# Fitting a helical minibinder to Imm1

A tryptophan stands out from a short helix on the immunity protein Imm1, from Pseudonocardiaceae, beside a stretch of strands and loops dotted with charged side chains. This surface is the target of a 93-residue minibinder, which reaches it with two helices. Every complex described here is a computed model, and every binding outcome is a prediction drawn from those models, with nothing measured.

The target, which may be one domain of the protein: MATLKAIFDRETGARPVLIHTLVELDAFVERVRTLAVAQECPAVAEISHADNPWGHAILEVGIGKERGFVRENSTPMRATGTTTEVADPIVYDDQGTGVDIPAGQEVPLDVVRRVLAAFLAHDARIPEDSPDLHVLS

The starting binder: MSEEERKARIRALAREAREKFRQIYVVFSQVSKVGGFEAEAEELYKIYERLAYEHIVEVEAGGTIEFYEEHLEKLEELHARVEALLEKARRAQ

The two are predicted to dock like this:
Amino acid sequence: MATLKAIFDRETGARPVLIHTLVELDAFVERVRTLAVAQECPAVAEISHADNPWGHAILEVGIGKERGFVRENSTPMRATGTTTEVADPIVYDDQGTGVDIPAGQEVPLDVVRRVLAAFLAHDARIPEDSPDLHVLS
Amino acid sequence: MSEEERKARIRALAREAREKFRQIYVVFSQVSKVGGFEAEAEELYKIYERLAYEHIVEVEAGGTIEFYEEHLEKLEELHARVEALLEKARRAQ
């Protein structure tokens, strides 16, 4: 089981949050969710392997009050949600910069938590056959 | 340039930089899959991490067009260096 590191603001950019267990992972998601509610804007965190981030995947993780997303930066790139959604993008706070997220990538936050649990359990990798991620083209 | 135009330009540059970070990471992922040049990749990844932290700090500070233009030049250089490493790794196969 890998140690993960997570970054979502200047403080955590300087001193990343280390995540070793599912309990710590759930606490991290709730910490970001609380921020998102307080600022009235969902936030993006970057989560990766603490010791070898480029040798594994880096996840961009959207966390809002009730919804979020996961994007896996890899080749090919994968994301949560559907591949076909015709709706206005949703603005997320990505480390202080507003970014437009395709509406089709948003899922219930429980799905985000499930994807992150798999990432932790599989040594900072999400299985190729994950039912929650789809290849982006 | 009006203050609103300046702020809009800064936001656009910051978004462009975030996209460039994503693009660069994909190349690191490809280097990892090919294998064989871990020390060189680690050196370049330290630069990636330093630039990522500088980005967060500058966004919090409000930013300047000059910072982001220089920041994007550094990101373009890093991108080219990681692409070159990928090519080198592929030739070694």
């Amino acid at each position: 089981m890998a140690t993960l590191k997570a970054i979502f603001d200047r403080e955590t950019g300087a001193r990343p949050v280390l995540i070793h267990t599912l309990v710590e992972l759930d606490a991290f998601v709730e910490r970001v969710r609380t921020l998102a509610v307080a600022q009235e804007c969902p936030a993006v965190a970057e989560i990766s392997h603490a010791d070898n981030p480029w040798g594994h995947a880096i996840l961009e993780v959207g966390i809002g009050k009730e919804r979020g997303f996961v994007r896996e930066n890899s080749t090919p790139m994968r994301a949560t949600g559907t591949t076909t959604e015709v709706a206005d993008p949703i603005v997320y706070d990505d480390q202080g910069t507003g970014v437009d997220i395709p509406a089709g990538q948003e899922v219930p936050l429980d799905v985000v938590r499930r994807v992150l649990a798999a990432f932790l359990a599989h040594d900072a990798r999400i299985p190729e056959d994950s039912p929650d991620l789809h290849v982006l083209s | 340039m009006s203050e609103e135009e300046r702020k809009a330009r800064i936001r656009a540059l910051a978004r462009e930089a975030r996209e460039k970070f994503r693009q660069i990471y994909v190349v690191f992922s490809q280097v990892s899959k090919v294998g064989g040049f871990e020390a060189e990749a680690e050196e370049l990844y330290k630069i990636y991490e330093r630039l990522a932290y500088e980005h967060i700090v500058e966004v919090e500070a409000g930013g300047t067009i000059e910072f982001y233009e220089e920041h994007l030049e550094k990101l373009e250089e890093l991108h080219a260096r990681v692409e070159a490493l990928l090519e080198k790794a592929r030739r070694a196969q």

The tryptophan is target W54. Each trial mutates the best design so far, called the incumbent, and is compared with it. Mutations always refer to the binder.

## 1. What does A41V/E42V do?

The pair is predicted to weaken binding sharply. On helix 2, binder A41 rests against target W54 and binder E42 hydrogen bonds to it. Both valines touch the ring, but their side chains cannot hydrogen bond, and binder Y25 also loses a bond to the backbone of target I58. Lost bonds or valine's poor fit in helices could be responsible.

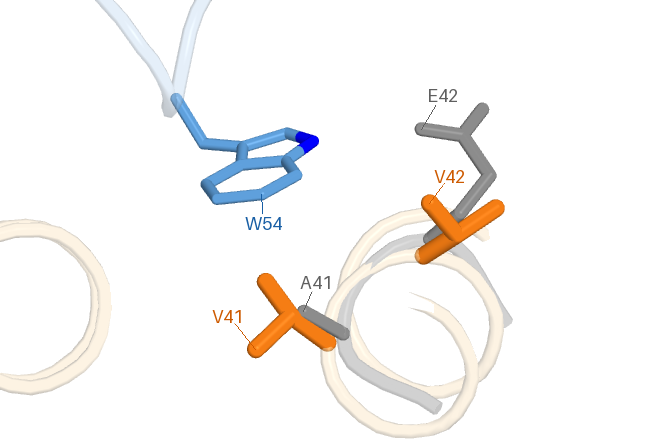
A41V/E42V beside target W54, with old side chains in gray, new ones in orange and target residues in blue. In every panel, a dashed line is a polar contact in that particular model; the discussion ignores those that don't recur across predictions.

## 2. How does S32T/E49Q fare?

Predicted binding is much weaker. In the incumbent, S32 on helix 1 touches target W54, and E49 on helix 2 forms a salt bridge with target K5. The variant cannot be placed reliably on the target. Removing the charge or adding a branch beside the tryptophan might each hurt, but their effects cannot be separated.

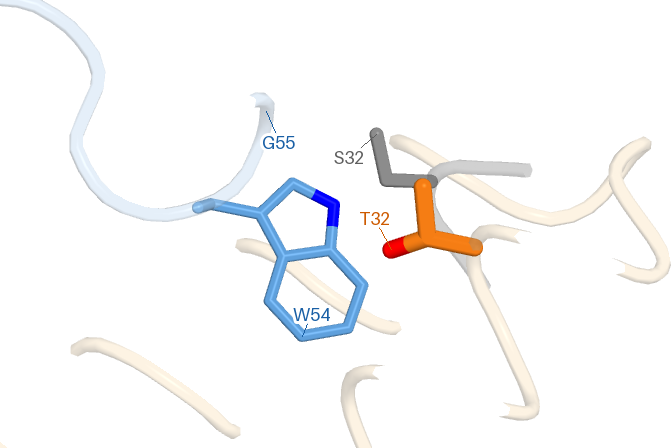
S32T with target W54 and G55.

## 3. What happens with H55T?

H55T is predicted to weaken binding greatly. The histidine, on helix 2, only grazes target T97, and threonine makes no lasting contact. So small a change in contacts does not explain the loss.

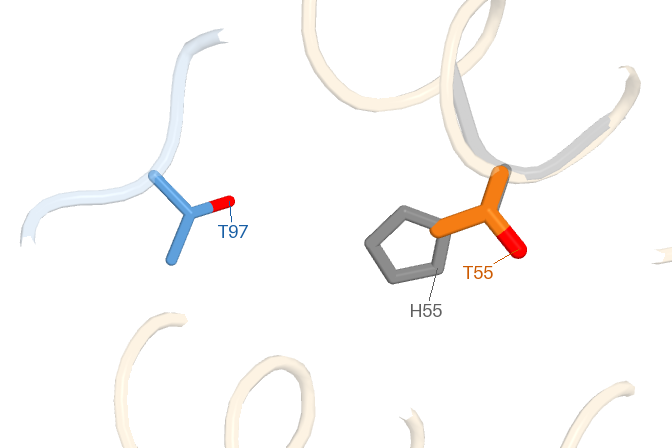
H55T with target T97.

## 4. What is the effect of Y53R?

Modelled binding falls steeply. The helix 2 tyrosine lies against target G13 and A14, whereas arginine merely brushes G13. Those small residues probably offer a shallow surface that suits a flat ring better than a flexible, charged chain.

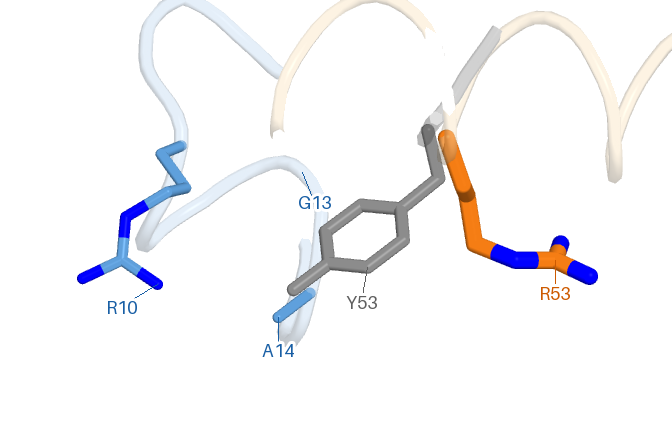
Y53R with target R10, G13 and A14.

## 5. How does V59N compare?

V59N leaves predicted binding about the same. Valine, late in helix 2, sits against target G96. Asparagine instead hydrogen bonds to target T97 and the backbone of Q95. This looks like an even trade, perhaps because polar groups must give up water to form such bonds. The incumbent stays.

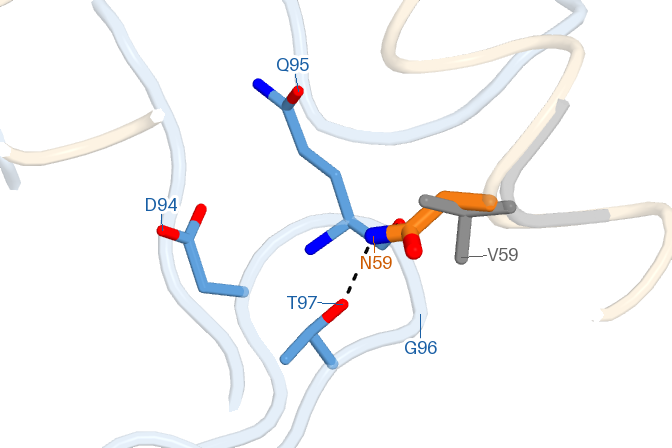
V59N with target D94, Q95, G96 and T97.

## 6. And what about V59E?

This mutation is predicted to weaken binding severely. Where valine had a defined contact with target G96, the glutamate variant yields no dependable bound arrangement. Since neutral asparagine is tolerated, repulsion from nearby target D94 is a plausible cause.

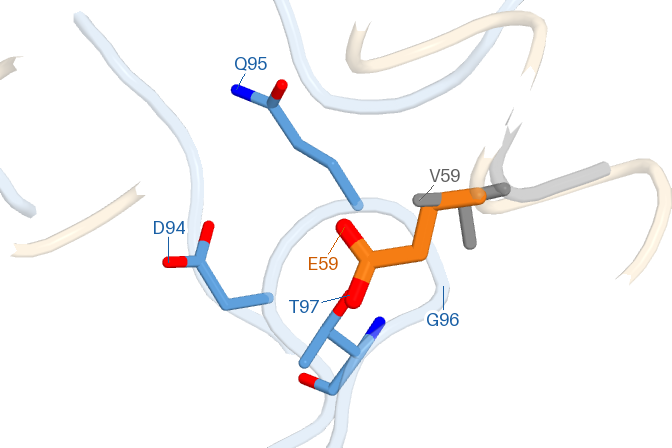
V59E, laid onto the earlier design's pose, with target D94, Q95, G96 and T97.

## 7. What does Y45M change?

Y45M brings a large drop in predicted binding. Methionine on helix 2 still meets target P53 and W54, as tyrosine does, but binder E42 loses its hydrogen bond to W54. A flexible chain probably covers the proline and tryptophan rings less well than an aromatic face.

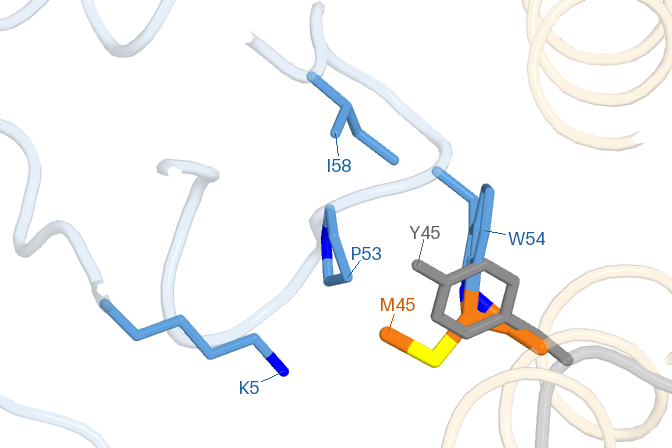
Y45M with target K5, P53, W54 and I58.

## 8. How does A14L fare?

Binding is predicted to weaken markedly. Alanine on helix 1 scarcely reaches target T97. Leucine makes fuller contact, yet the distant bond between binder E42 and target W54 disappears. The extra bulk may shift how the binder sits.

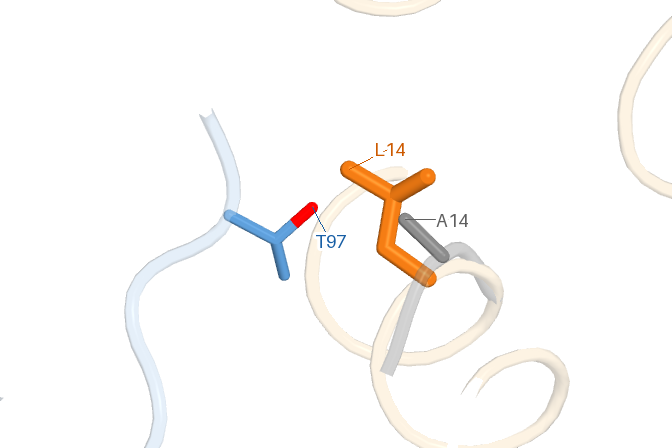
A14L with target T97.

## 9. What happens with S29L?

S29L is predicted to strengthen binding and becomes the incumbent. Serine on helix 1 contacts only target S74, while leucine spans G55, H56, A57 and S74. It appears to fill a hollow between two target loops with nonpolar surface.

Nearby, binder R22 gains a backbone hydrogen bond to target N73 and a salt bridge with D94, while binder Y25 gives up its bond to the backbone of target I58.

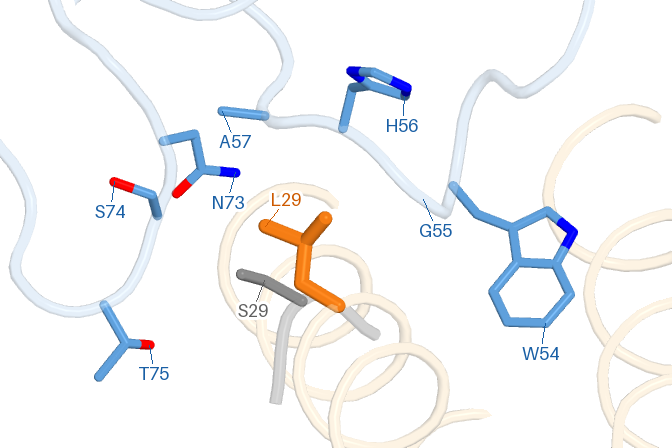
S29L with target residues including G55, H56, A57 and S74.

## 10. What does R18K/V59A do?

Together these mutations strengthen predicted binding, and both are carried forward. On helix 1, arginine forms salt bridges with target E46 and D94. Lysine keeps the D94 bridge and hydrogen bonds to target Q95. Alanine at binder position 59 preserves valine's contact with target G96.

Elsewhere, binder R15 gains a salt bridge with target D100 and binder H55 bonds to target T97, although binder R22 and E60 each lose a salt bridge. Smaller side chains may let this end settle more comfortably, but neither mutation can take the credit alone.

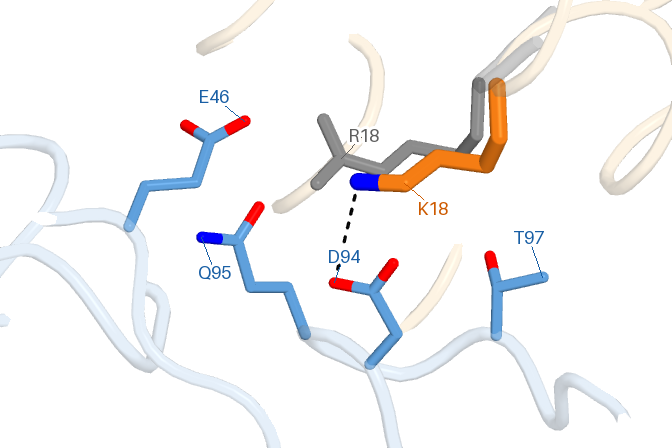
R18K with target E46, D94, Q95 and T97.

## 11. What is the effect of F28G?

Predicted binding hardly moves, so F28 stays. The helix 1 phenylalanine leans on target W54, which glycine scarcely reaches. Neighbours may compensate: binder Y48 now touches the tryptophan, and the backbone of binder A41 hydrogen bonds to it.

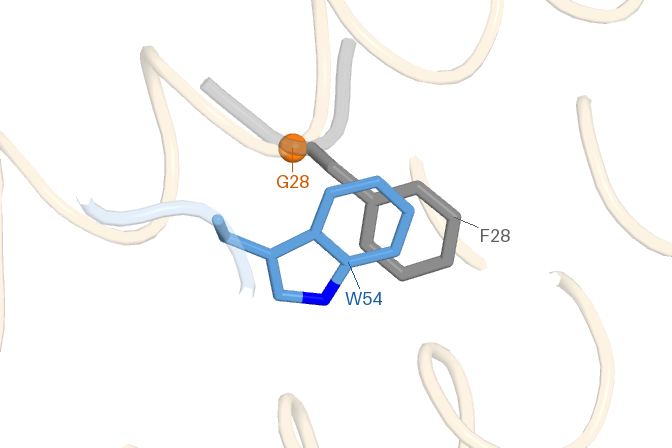
F28G with target W54.

## 12. How does Y25M/I56W compare?

The pair is predicted to weaken binding substantially. Binder Y25, on helix 1, hydrogen bonds to the backbones of target P53 and H56 and nestles among P53, W54, A57 and I58. Methionine retains only the I58 contact.

On helix 2, tryptophan keeps isoleucine's contacts with target D9, R10 and Q95, reaches G13 and adds hydrogen bonds to Q95. Losing the tyrosine's bonds may outweigh all this, though the bulky tryptophan could carry its own cost.

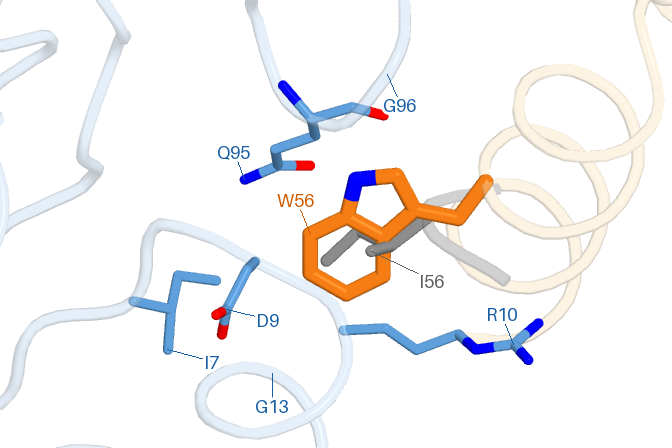
I56W with target residues including D9, R10, G13 and Q95.

## 13. What does Y45F change?

Modelled binding is essentially unchanged, and the incumbent remains. Phenylalanine covers target P53 and W54 just as tyrosine does. Set beside Y45M, this suggests that the ring matters and the hydroxyl is dispensable.

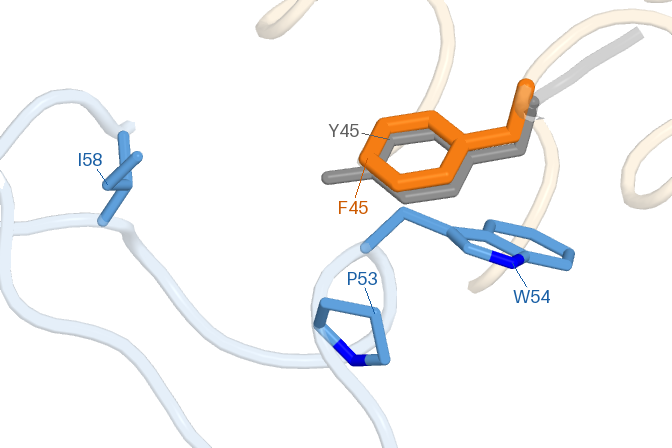
Y45F with target P53, W54 and I58.

## 14. What happens with E38R?

The charge reversal makes no appreciable difference to predicted binding and is not kept. Glutamate on helix 2 skims target W54, and arginine skims N52 and W54. Neither forms a salt bridge with the target, which may explain the indifference.

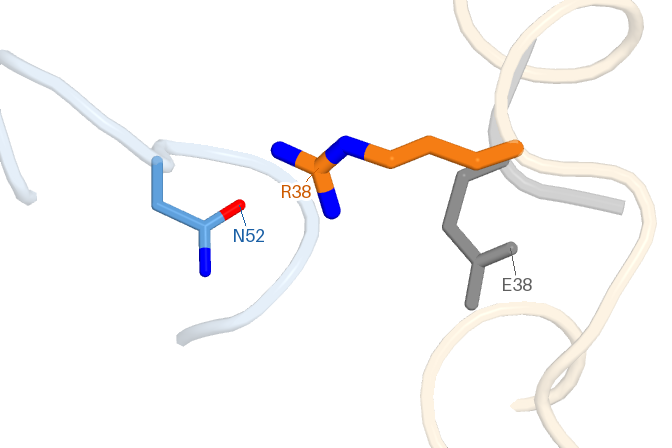
E38R with target N52.

## 15. How does A14L fare on the current incumbent?

It is predicted to weaken binding, though less drastically than in trial 8. Leucine again turns a glancing contact with target T97 into a fuller one, this time with no loss elsewhere. The contacts leave the penalty unexplained.

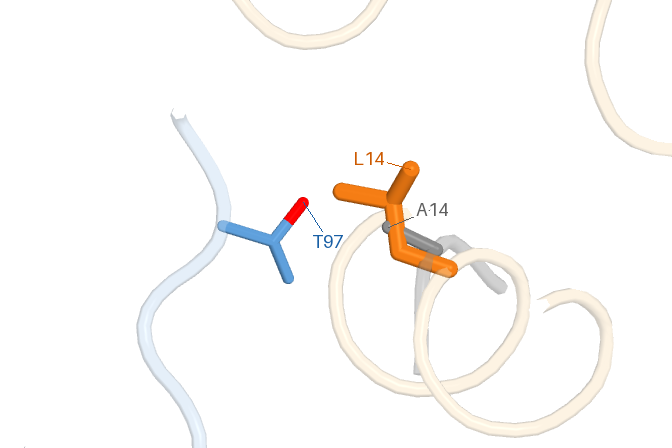
A14L beside target T97.

## 16. What does Y25H do?

Y25H strengthens predicted binding and joins the incumbent. Histidine preserves the hydrogen bonds to the backbones of target P53 and H56 and still touches W54 and I58, while giving up packing against P53 and A57. A smaller polar ring may satisfy the same backbone groups with an easier fit.

Further away, binder K18 gains a salt bridge with target E46 and binder R15 meets target V99, while binder H55 loses its bond to target T97.

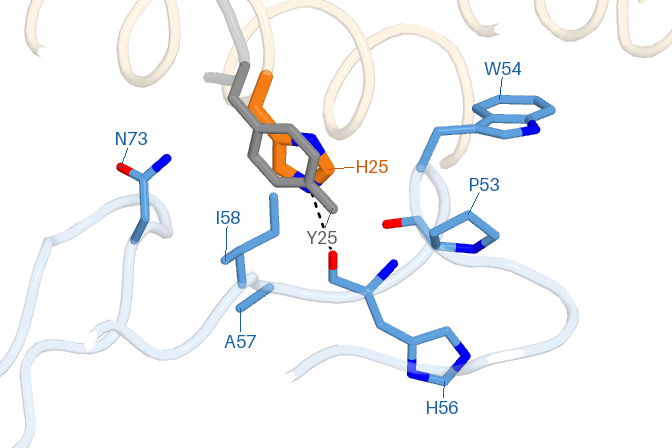
Y25H with target residues including P53, W54, H56 and I58.

## 17. What is the effect of S32A/V34A?

Predicted binding holds level, and neither helix 1 mutation is adopted. Alanine at position 32 touches target W54 as serine does, so the hydroxyl seems unnecessary. Position 34 has no persistent target contact with either side chain.

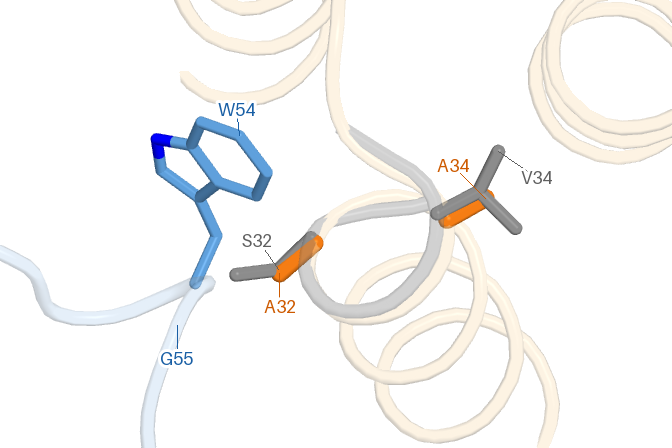
S32A/V34A with target W54 and G55.

## 18. How does A14N compare?

A14N is predicted to bind about as well as the incumbent, which stays. Unlike alanine, asparagine presses against target T97 and hydrogen bonds to it. Other contacts go, including the bond from binder R15 to the backbone of target G98, perhaps cancelling the gain. Asparagine's tolerance suggests that leucine's trouble lies in its greater bulk or nonpolar character.

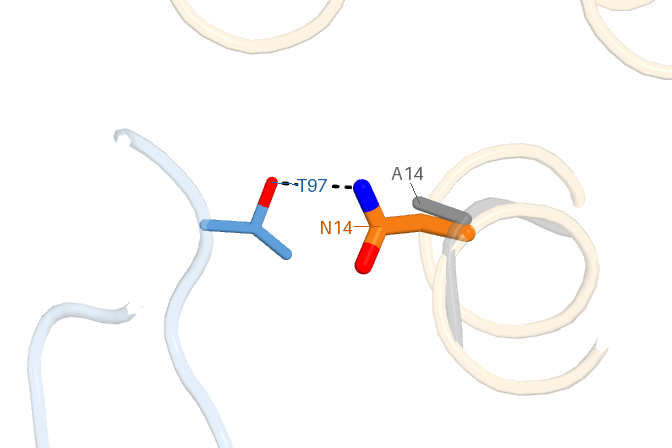
A14N with target T97.

## 19. What happens with Y45L/A59L?

Predicted binding weakens considerably. Leucine at binder position 45 keeps target W54 but loses P53, and position 59 shifts from target G96 to T97. Binder K18 also loses its bond to target Q95. The result fits a need for a ring at position 45, although either leucine could contribute.

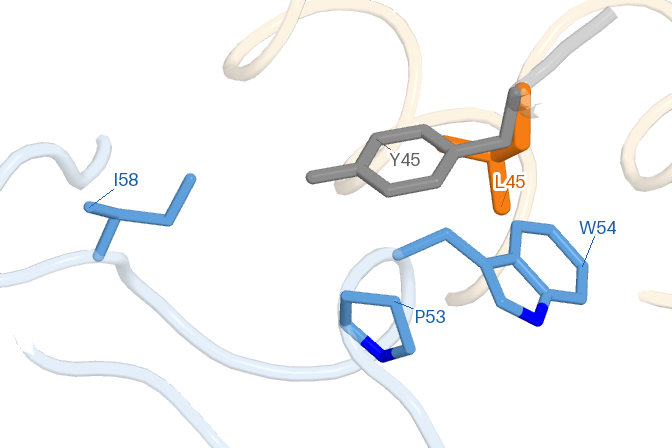
Y45L with target P53, W54 and I58.

## What does Imm1 want from a binder?

The best design overall carries R18K/Y25H/S29L/V59A and is predicted to bind far more strongly than the start, with a confidently modelled interface.

Its sequence: MSEEERKARIRALAREAKEKFRQIHVVFLQVSKVGGFEAEAEELYKIYERLAYEHIVEAEAGGTIEFYEEHLEKLEELHARVEALLEKARRAQ

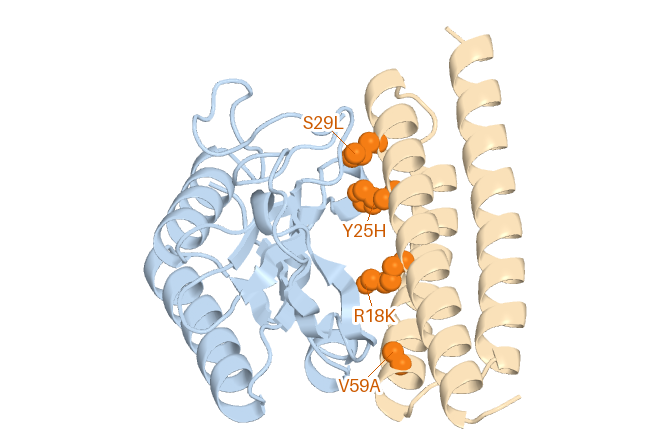
The whole final complex, with the target in pale blue, the binder in pale orange and side chains that differ from the start as orange spheres.

Around target W54, the predictions favor a ring at binder position 25 that can hydrogen bond to the target backbone, with histidine ahead of tyrosine. They also favor leucine at 29 to span the neighbouring loops, and tyrosine or phenylalanine at 45 to cover target P53 and W54. Binder positions 28 and 38 appear more forgiving.

At the other end, they favor tyrosine over arginine at binder position 53, against target G13 and A14. Lysine at 18, facing the target's acidic E46 and D94, does well in combination with a small alanine at 59. Binder H55 is worth keeping, although its contacts do not say why.

The predictions argue against leucine at 14, a negative charge at 59 and loss of the ring at 45. On the less certain evidence of paired mutations, they also discourage valines at 41 and 42, and neutralizing binder E49, the partner of target K5.